The target is thymidine kinase, with the sequence: MSLKIIMGNMFSGKTSELIRRLKRYKVIGKRILVINSKKDTRASEDVLRTHDNVRFDCIKTNNLDEVDFSDVDVIAMDEAQFFTGLKKFVEKVLDSGKTILLAGLDGDYKQRKFGELIDCVPLADKVFKISAMCMVCMDGTHGPFTKRIVQNDELELVGDHDMYKAVCRKHL

The starting design is a minibinder of 82 residues: MEERLNKALNSDNEDLIEFKNRAVEILKDFEKSPKTKKTKEKYKEKLRDLGKIYLGKLEAYDDEELIEIHYRVQLVAIKFIN

The predicted pose of the binder on its target:
């Protein structure tokens, strides 16, 4: 059993890193459940895919109390910052002797705590903090900050490159 | 077969070398077996069970590169059965 956390800003490749790690379990026959949030309306697929045709079944839910993970060895959660009750769920999974991986945002666009993901850090065997490249510099400079480029103060504004940029501190 | 697995290994780690050597033994035994759907699944399961044992050993090193090499060796070995 273990908890591993992949955290970083938008465009840092957290989902790709999550998939890379899940492949390590899939190739040895471990059963994997992926959980996505309904709050991420941009994610319409019930299956995660890679270029090499590796697929992961997933469920979309906002209620972790409804999740049955009894038949799997590994639980993975993308966009983990969106889940209420995340820490309690993680404790339940670990108490069952299972492996869990979380991927999600390390902070909001104002560099504040985003949901319960950071609260899970004390439970983690490993934390991997990854960073995008600065989209203003465009020269390979690390850009670990998410900057909202539209006038909207909603904390959970779901968007993509049209609403956000990854930036270095200079361009924040 | 063994040459392809050695290229995927490219490491001096003793547990990875042992993992590869045992995978080669399984694949040599598969080469002598009928190539039915049941037989292919039997040998894939042998490789998966071997992979689980050595993943557990390799995690003790706390070294992400060893885990990535283990994945590459496992992936190549499974492909020889497909």
């Amino acid at each position: 059993m273990s908890l591993k956390i992949i955290m970083g800003n938008m465009f840092s490749g957290k989902t790709s890193e999550l998939i890379r790690r899940l492949k390590r379990y899939k190739v040895i026959g471990k059963r994997i459940l992926v959980i996505n949030s309904k709050k991420d309306t941009r994610a319409s697929e019930d299956v995660l895919r890679t270029h090499d045709n590796v697929r992961f079944d997933c469920i979309k839910t906002n209620n972790l109390d409804e999740v049955d993970f009894s038949d799997v060895d590994v639980i993975a959660m993308d966009e983990a910052q969106f889940f209420t009750g995340l820490k309690k769920f993680v404790e339940k999974v670990l108490d069952s002797g299972k492996t869990i991986l979380l991927a999600g945002l390390d902070g909001d666009y104002k560099q504040r705590k985003f949901g319960e993901l950071i609260d899970c850090v004390p439970l983690a065997d490993k934390v991997f903090k990854i960073s995008a490249m600065c989209m203003v510099c465009m020269d390979g400079t690390h850009g670990p900050f998410t900057k909202r480029i539209v006038q909207n103060d909603e904390l959970e504004l779901v968007g993509d490159h049209d609403m956000y940029k990854a930036v270095c501190r200079k361009h924040l | 077969m063994e040459e392809r697995l050695n290229k995927a290994l490219n490491s001096d780690n003793e547990d990875l070398i042992e993992f590869k050597n045992r995978a080669v033994e399984i694949l040599k035994d598969f080469e002598k077996s009928p190539k039915t759907k049941k037989t292919k699944e039997k040998y894939k399961e042998k490789l998966r069970d071997l992979g689980k044992i050595y993943l557990g050993k390799l995690e003790a090193y706390d070294d992400e590169e060893l885990i990535e090499i283990h994945y590459r060796v496992q992936l190549v070995a499974i492909k020889f059965i497909n």

The site centres on a target helix that presents Arg20, Arg21, Lys23, Arg24, Tyr25, Lys26, Val27 and Ile28. Gly29 and Lys30 follow in a loop, and Lys4, Lys126 and Phe128 lie on nearby strands. This largely basic surface has a hydrophobic patch at the end of the helix, and the binder meets it with its third and fourth helices and the loop between them.

All structures and outcomes described here come from computational prediction and assessment of the interface, not from measurement. Each variant carries one mutation in the binder and is compared with the template, the best design up to that point, which at first is the starting design.

The first variant changes Ile67 to Asp in the fourth helix, where the isoleucine rests against target Arg24. It is far less likely to bind, by the model, and no reliable complex is predicted. Although a carboxylate could in principle pair with arginine, the result suggests that this position needs nonpolar contact with the long arginine side chain.

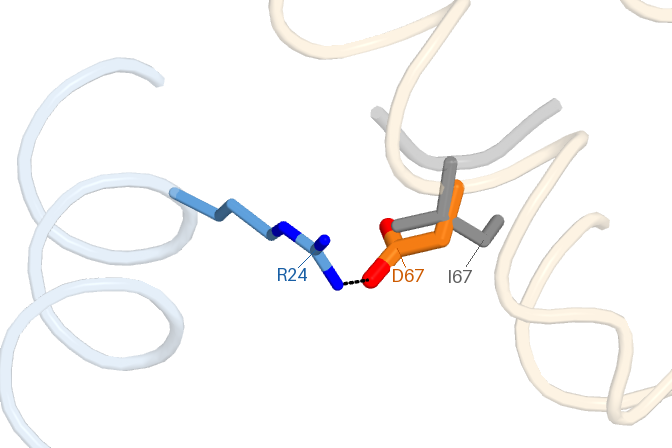
Binder Ile67 to Asp beside target Arg24, with the old side chain in gray, the new one in orange and the target in blue. Dashes in these pictures mark polar contacts in a single prediction; the discussion ignores those that don't recur across predictions.

Binder Tyr71, a turn further along, lies across target Lys23, Arg24 and Val27. Mutating Tyr71 to Leu is expected to reduce affinity greatly, and the binder can no longer be placed with confidence. Leucine is hydrophobic, but probably cannot cover the surface that the broad aromatic ring spans.

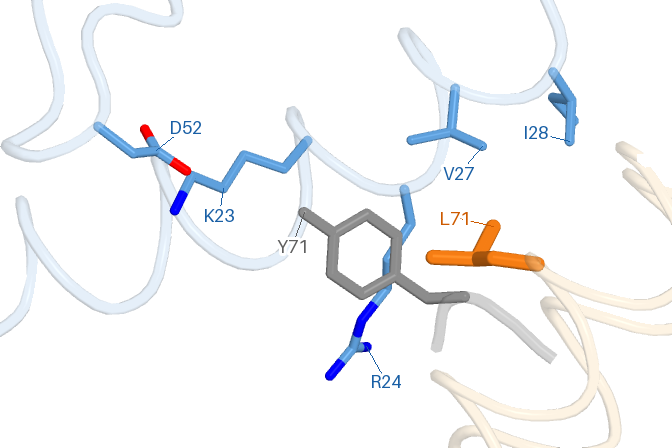
Binder Tyr71 to Leu, with target Lys23, Arg24, Val27, Ile28 and Asp52.

In the third helix, Arg48 to Lys alters a residue that contacts target Ile28 and Gly29. The variant ranks far lower and has no well-defined binding mode. Since the positive charge is conserved, side-chain shape or hydrogen bonding may matter, but the contacts do not explain the loss.

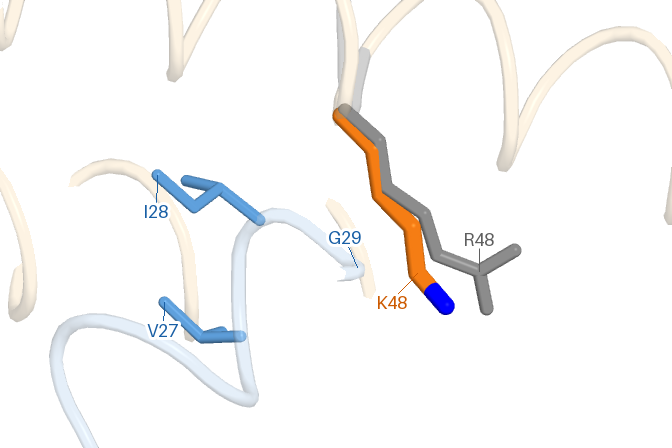
Binder Arg48 to Lys, superimposed on the template's pose, near target Val27, Ile28 and Gly29.

Glu64, in the binder's fourth helix, forms salt bridges with target Arg21 and Arg24 and touches target Phe128. Glu64 to Arg is predicted to weaken binding severely, leaving the arrangement of the complex uncertain. Reversing the charge presumably turns attraction to these arginines into repulsion.

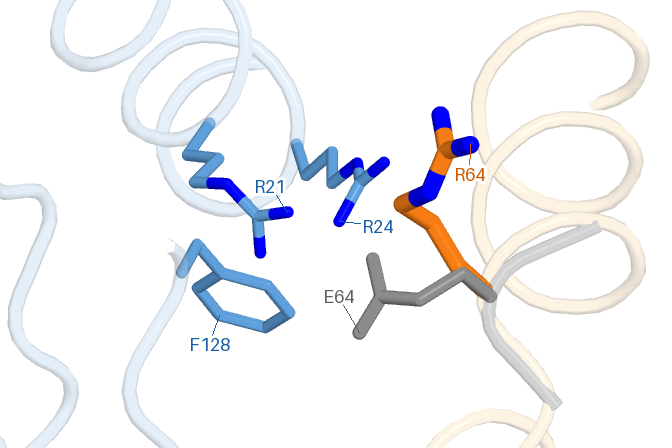
Binder Glu64 to Arg, overlaid on the template's pose, with target Arg21, Arg24 and Phe128.

Leu75 to Trp enlarges a fourth-helix side chain that sits against target Val27. By the model, this variant is much less likely to bind. No dependable placement emerges, perhaps because the indole is too bulky to let the helices approach as before.

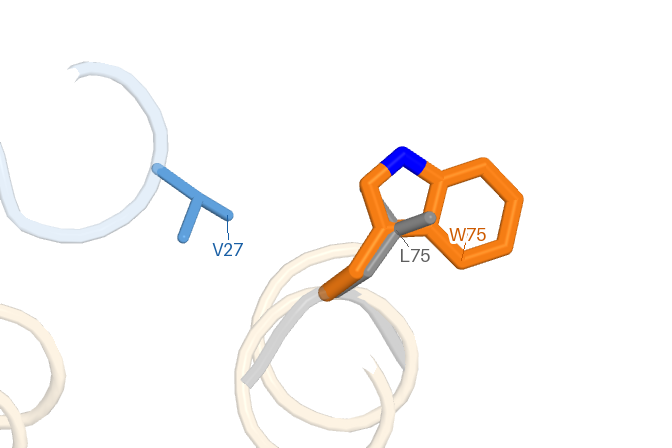
Binder Leu75 to Trp, laid over the template's pose, beside target Val27.

His70, also in the binder's fourth helix, only grazes target Ile28. With His70 to Phe, the design ranks far below the template, and its position on the target is unresolved. So marginal a contact does not account for the effect, although the smaller size or the polarity of histidine may play a part.

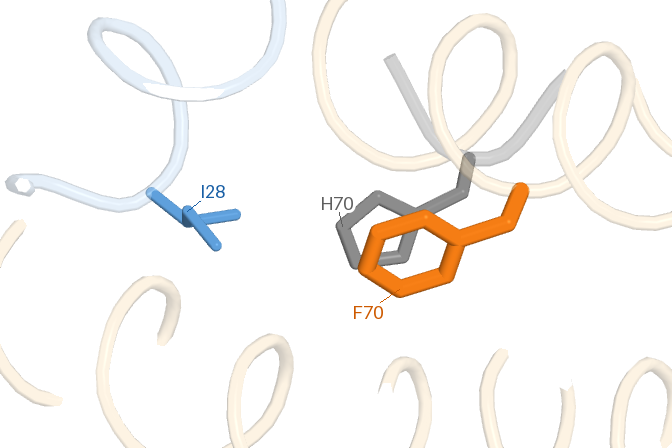
Binder His70 to Phe, shown with target Ile28.

In the loop between the two helices, Asp62 to Leu replaces a residue that forms a salt bridge with target Lys126. The variant is predicted to bind far more weakly and yields no trustworthy complex. Leucine cannot pair with lysine, so the loop has probably lost an electrostatic anchor.

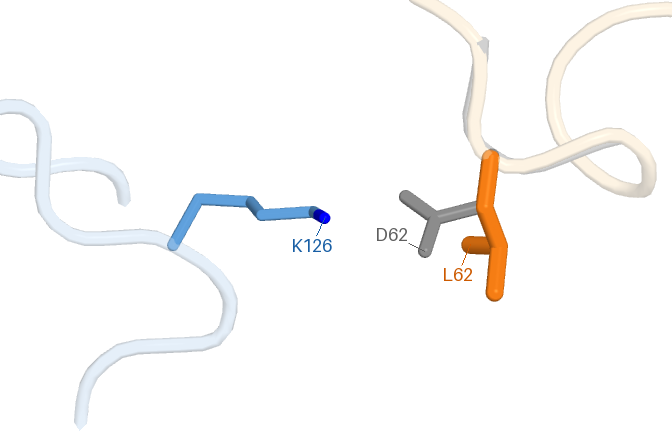
Binder Asp62 to Leu, superimposed on the template's pose, next to target Lys126.

Arg48 to Gln returns to the third-helix residue that meets target Ile28 and Gly29. The mutation is expected to enhance affinity, and this variant becomes the template. Glutamine touches the same target residues, so no new contact explains the gain. A neutral amide may suit the basic surroundings better than either arginine or lysine, although charge cannot explain why those two differ so much.

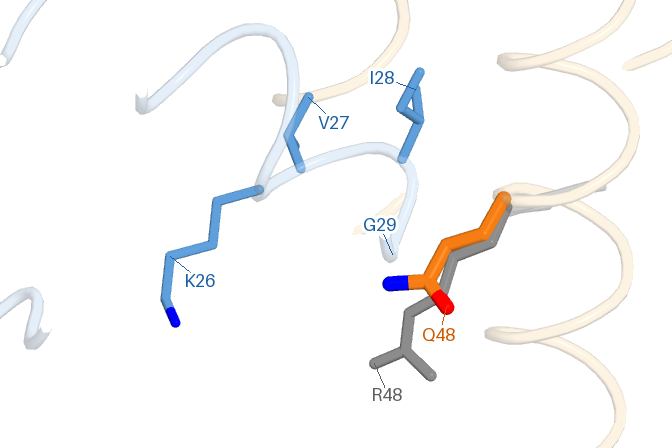
Binder Arg48 to Gln, with target Lys26, Val27, Ile28 and Gly29.

With Gln48 in place, Leu75 to Ile reshapes the side chain that contacts target Val27. This variant ranks lower, and leucine is retained. Isoleucine still reaches Val27, but its branch close to the backbone may fit less well or be less favorable in the helix. Taken with the tryptophan variant, this suggests that both size and shape matter here.

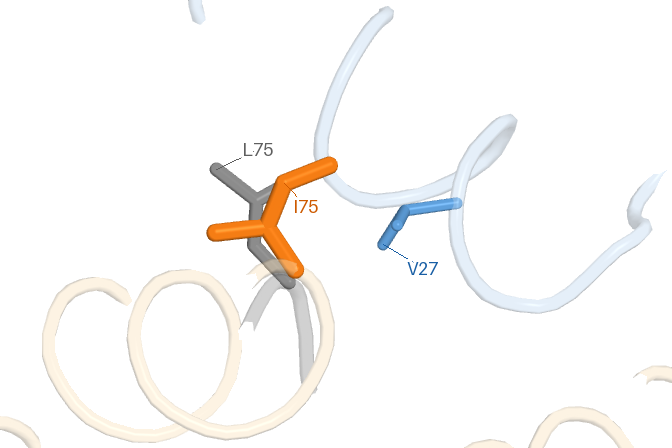
Binder Leu75 to Ile, beside target Val27.

Glu64 to Asp shortens the acidic residue that pairs with target Arg21 and Arg24 and lies against Phe128. Predicted affinity is essentially unchanged, and the template keeps glutamate. Aspartate preserves the salt bridges but loses the Phe128 contact. Set beside the arginine variant, this implies that negative charge matters more than reach.

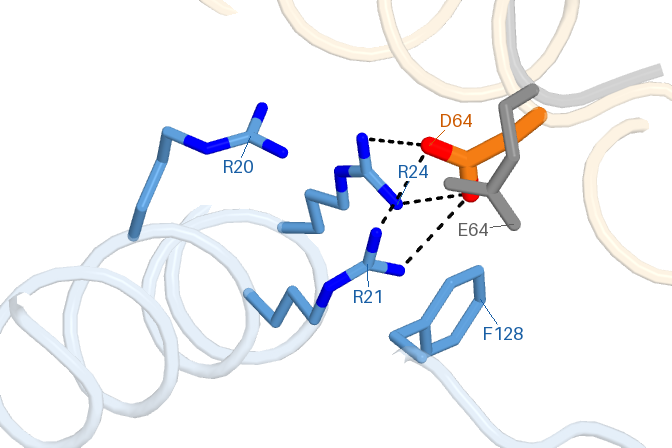
Binder Glu64 to Asp, with target Arg20, Arg21, Arg24 and Phe128.

Leu55, in the binder's third helix, rests against target Tyr25 and Ile28. Leu55 to Phe is predicted to strengthen binding and joins Gln48 in the template. Phenylalanine keeps the same partners, while binder Gln74 gains a hydrogen bond to the backbone of target Val27. The larger ring may cover the hydrophobic patch more fully and subtly adjust how the neighboring helix sits.

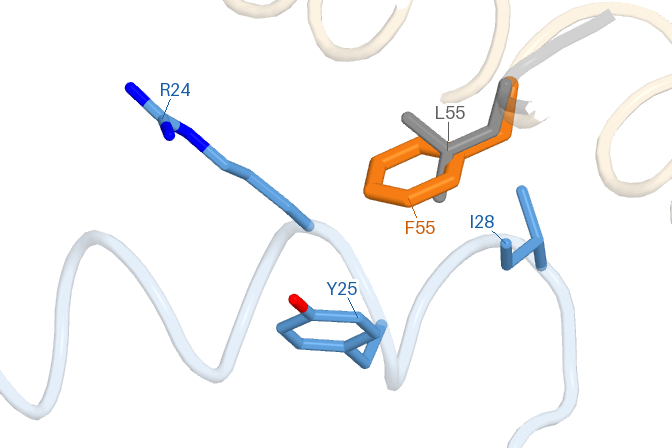
Binder Leu55 to Phe, with target Arg24, Tyr25 and Ile28.

Val76 to Ile adds a carbon to a fourth-helix residue that makes no consistent contact with the target. The variant ranks about level with the template and is not carried forward. Isoleucine likewise forms no lasting contact, which probably explains why the change matters so little.

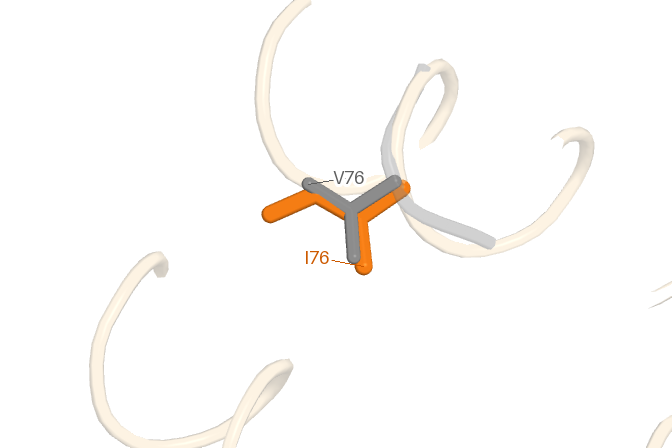
Binder Val76 to Ile, with no target residue near enough to be drawn.

Tyr71 to Glu puts an acid in place of the ring that spans target Lys23, Arg24 and Val27. The mutation is expected to reduce affinity sharply, and tyrosine stays. Glutamate touches only Arg24 and forms no salt bridge with it. Even beside basic residues, a complementary charge appears unable to replace the ring's packing surface.

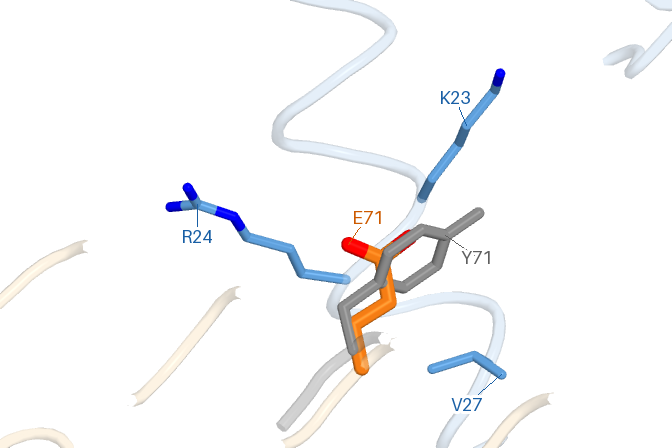
Binder Tyr71 to Glu, facing target Lys23, Arg24 and Val27.

Tyr71 to Val exchanges the same ring, with its contacts to target Lys23, Arg24 and Val27, for a small branched side chain. The variant is predicted to bind much more weakly and is set aside. Valine keeps Arg24 and Val27 but loses Lys23. Binder Phe55 now touches target Arg24, whereas binder Gln74 loses its hydrogen bond to target Val27 and its contact with Ile28. The interface seems to shift around the smaller residue, and the leucine, glutamate and valine variants together point to a need for tyrosine's breadth.

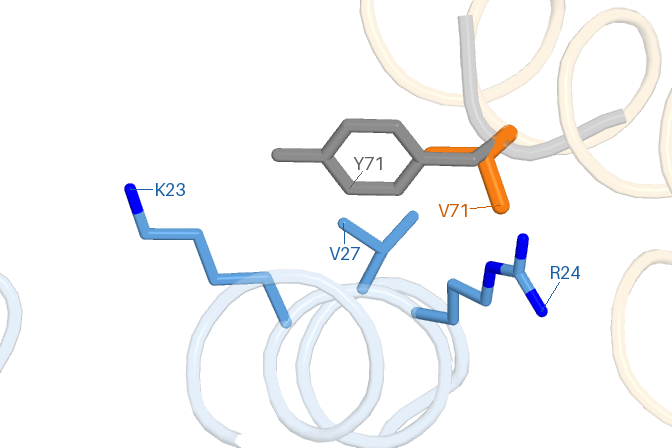
Binder Tyr71 to Val, shown with target Lys23, Arg24 and Val27.

Ile78, near the end of the binder's fourth helix, brushes lightly against target Val27. The Ile78 to Phe variant ranks far lower, leaving the template unchanged. The ring makes fuller contact with Val27, and binder Glu64 gains a salt bridge to target Lys4. However, binder Gln48 loses contact with target Gly29, and binder Gln74 no longer hydrogen bonds to the Val27 backbone. The added bulk may displace the binder from its close fit around the end of the target helix.

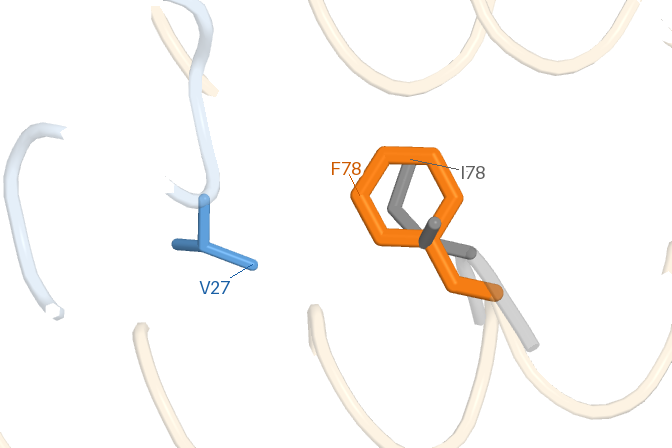
Binder Ile78 to Phe, next to target Val27.

The best design overall combines Arg48 to Gln with Leu55 to Phe. It ranks far higher than the starting design, and its interface is predicted with confidence.

Its sequence is: MEERLNKALNSDNEDLIEFKNRAVEILKDFEKSPKTKKTKEKYKEKLQDLGKIYFGKLEAYDDEELIEIHYRVQLVAIKFIN

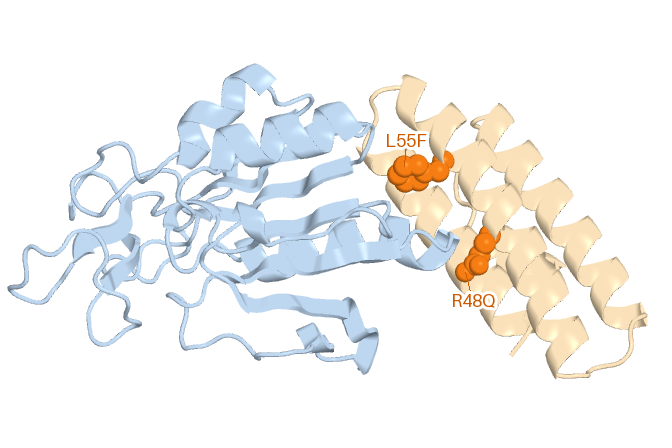
The whole final complex, with the target in pale blue, the binder in pale orange and the mutated side chains, Gln48 and Phe55, as orange spheres.

The predictions favor a binder that fits closely around the target's hydrophobic patch and offers acids to the basic residues beside it. On the binder's third helix, they favor an aromatic Phe55 against target Tyr25 and Ile28 and a neutral Gln48 against Ile28 and Gly29. On the fourth, they favor a nonpolar Ile67 against target Arg24, the broad ring of Tyr71 across Lys23, Arg24 and Val27, and Leu75 against Val27. Negative charge is preferred at binder position 62, opposite target Lys126, and at position 64, where either glutamate or aspartate pairs with target Arg21 and Arg24.

Other binder residues complete the modelled interface, although their importance is untested: Lys52 lies against target Ile28 and Lys30, Glu68 pairs with target Arg20 and Arg24, and Gln74 hydrogen bonds to the backbone of target Val27. The predictions disfavor removing the binder's charge at position 62 or reversing it at 64, placing acids at the packing positions 67 and 71, and shrinking Tyr71. They also weigh against larger aromatic residues at 70, 75 and 78, and against even the seemingly conservative choices of lysine at 48 and isoleucine at 75.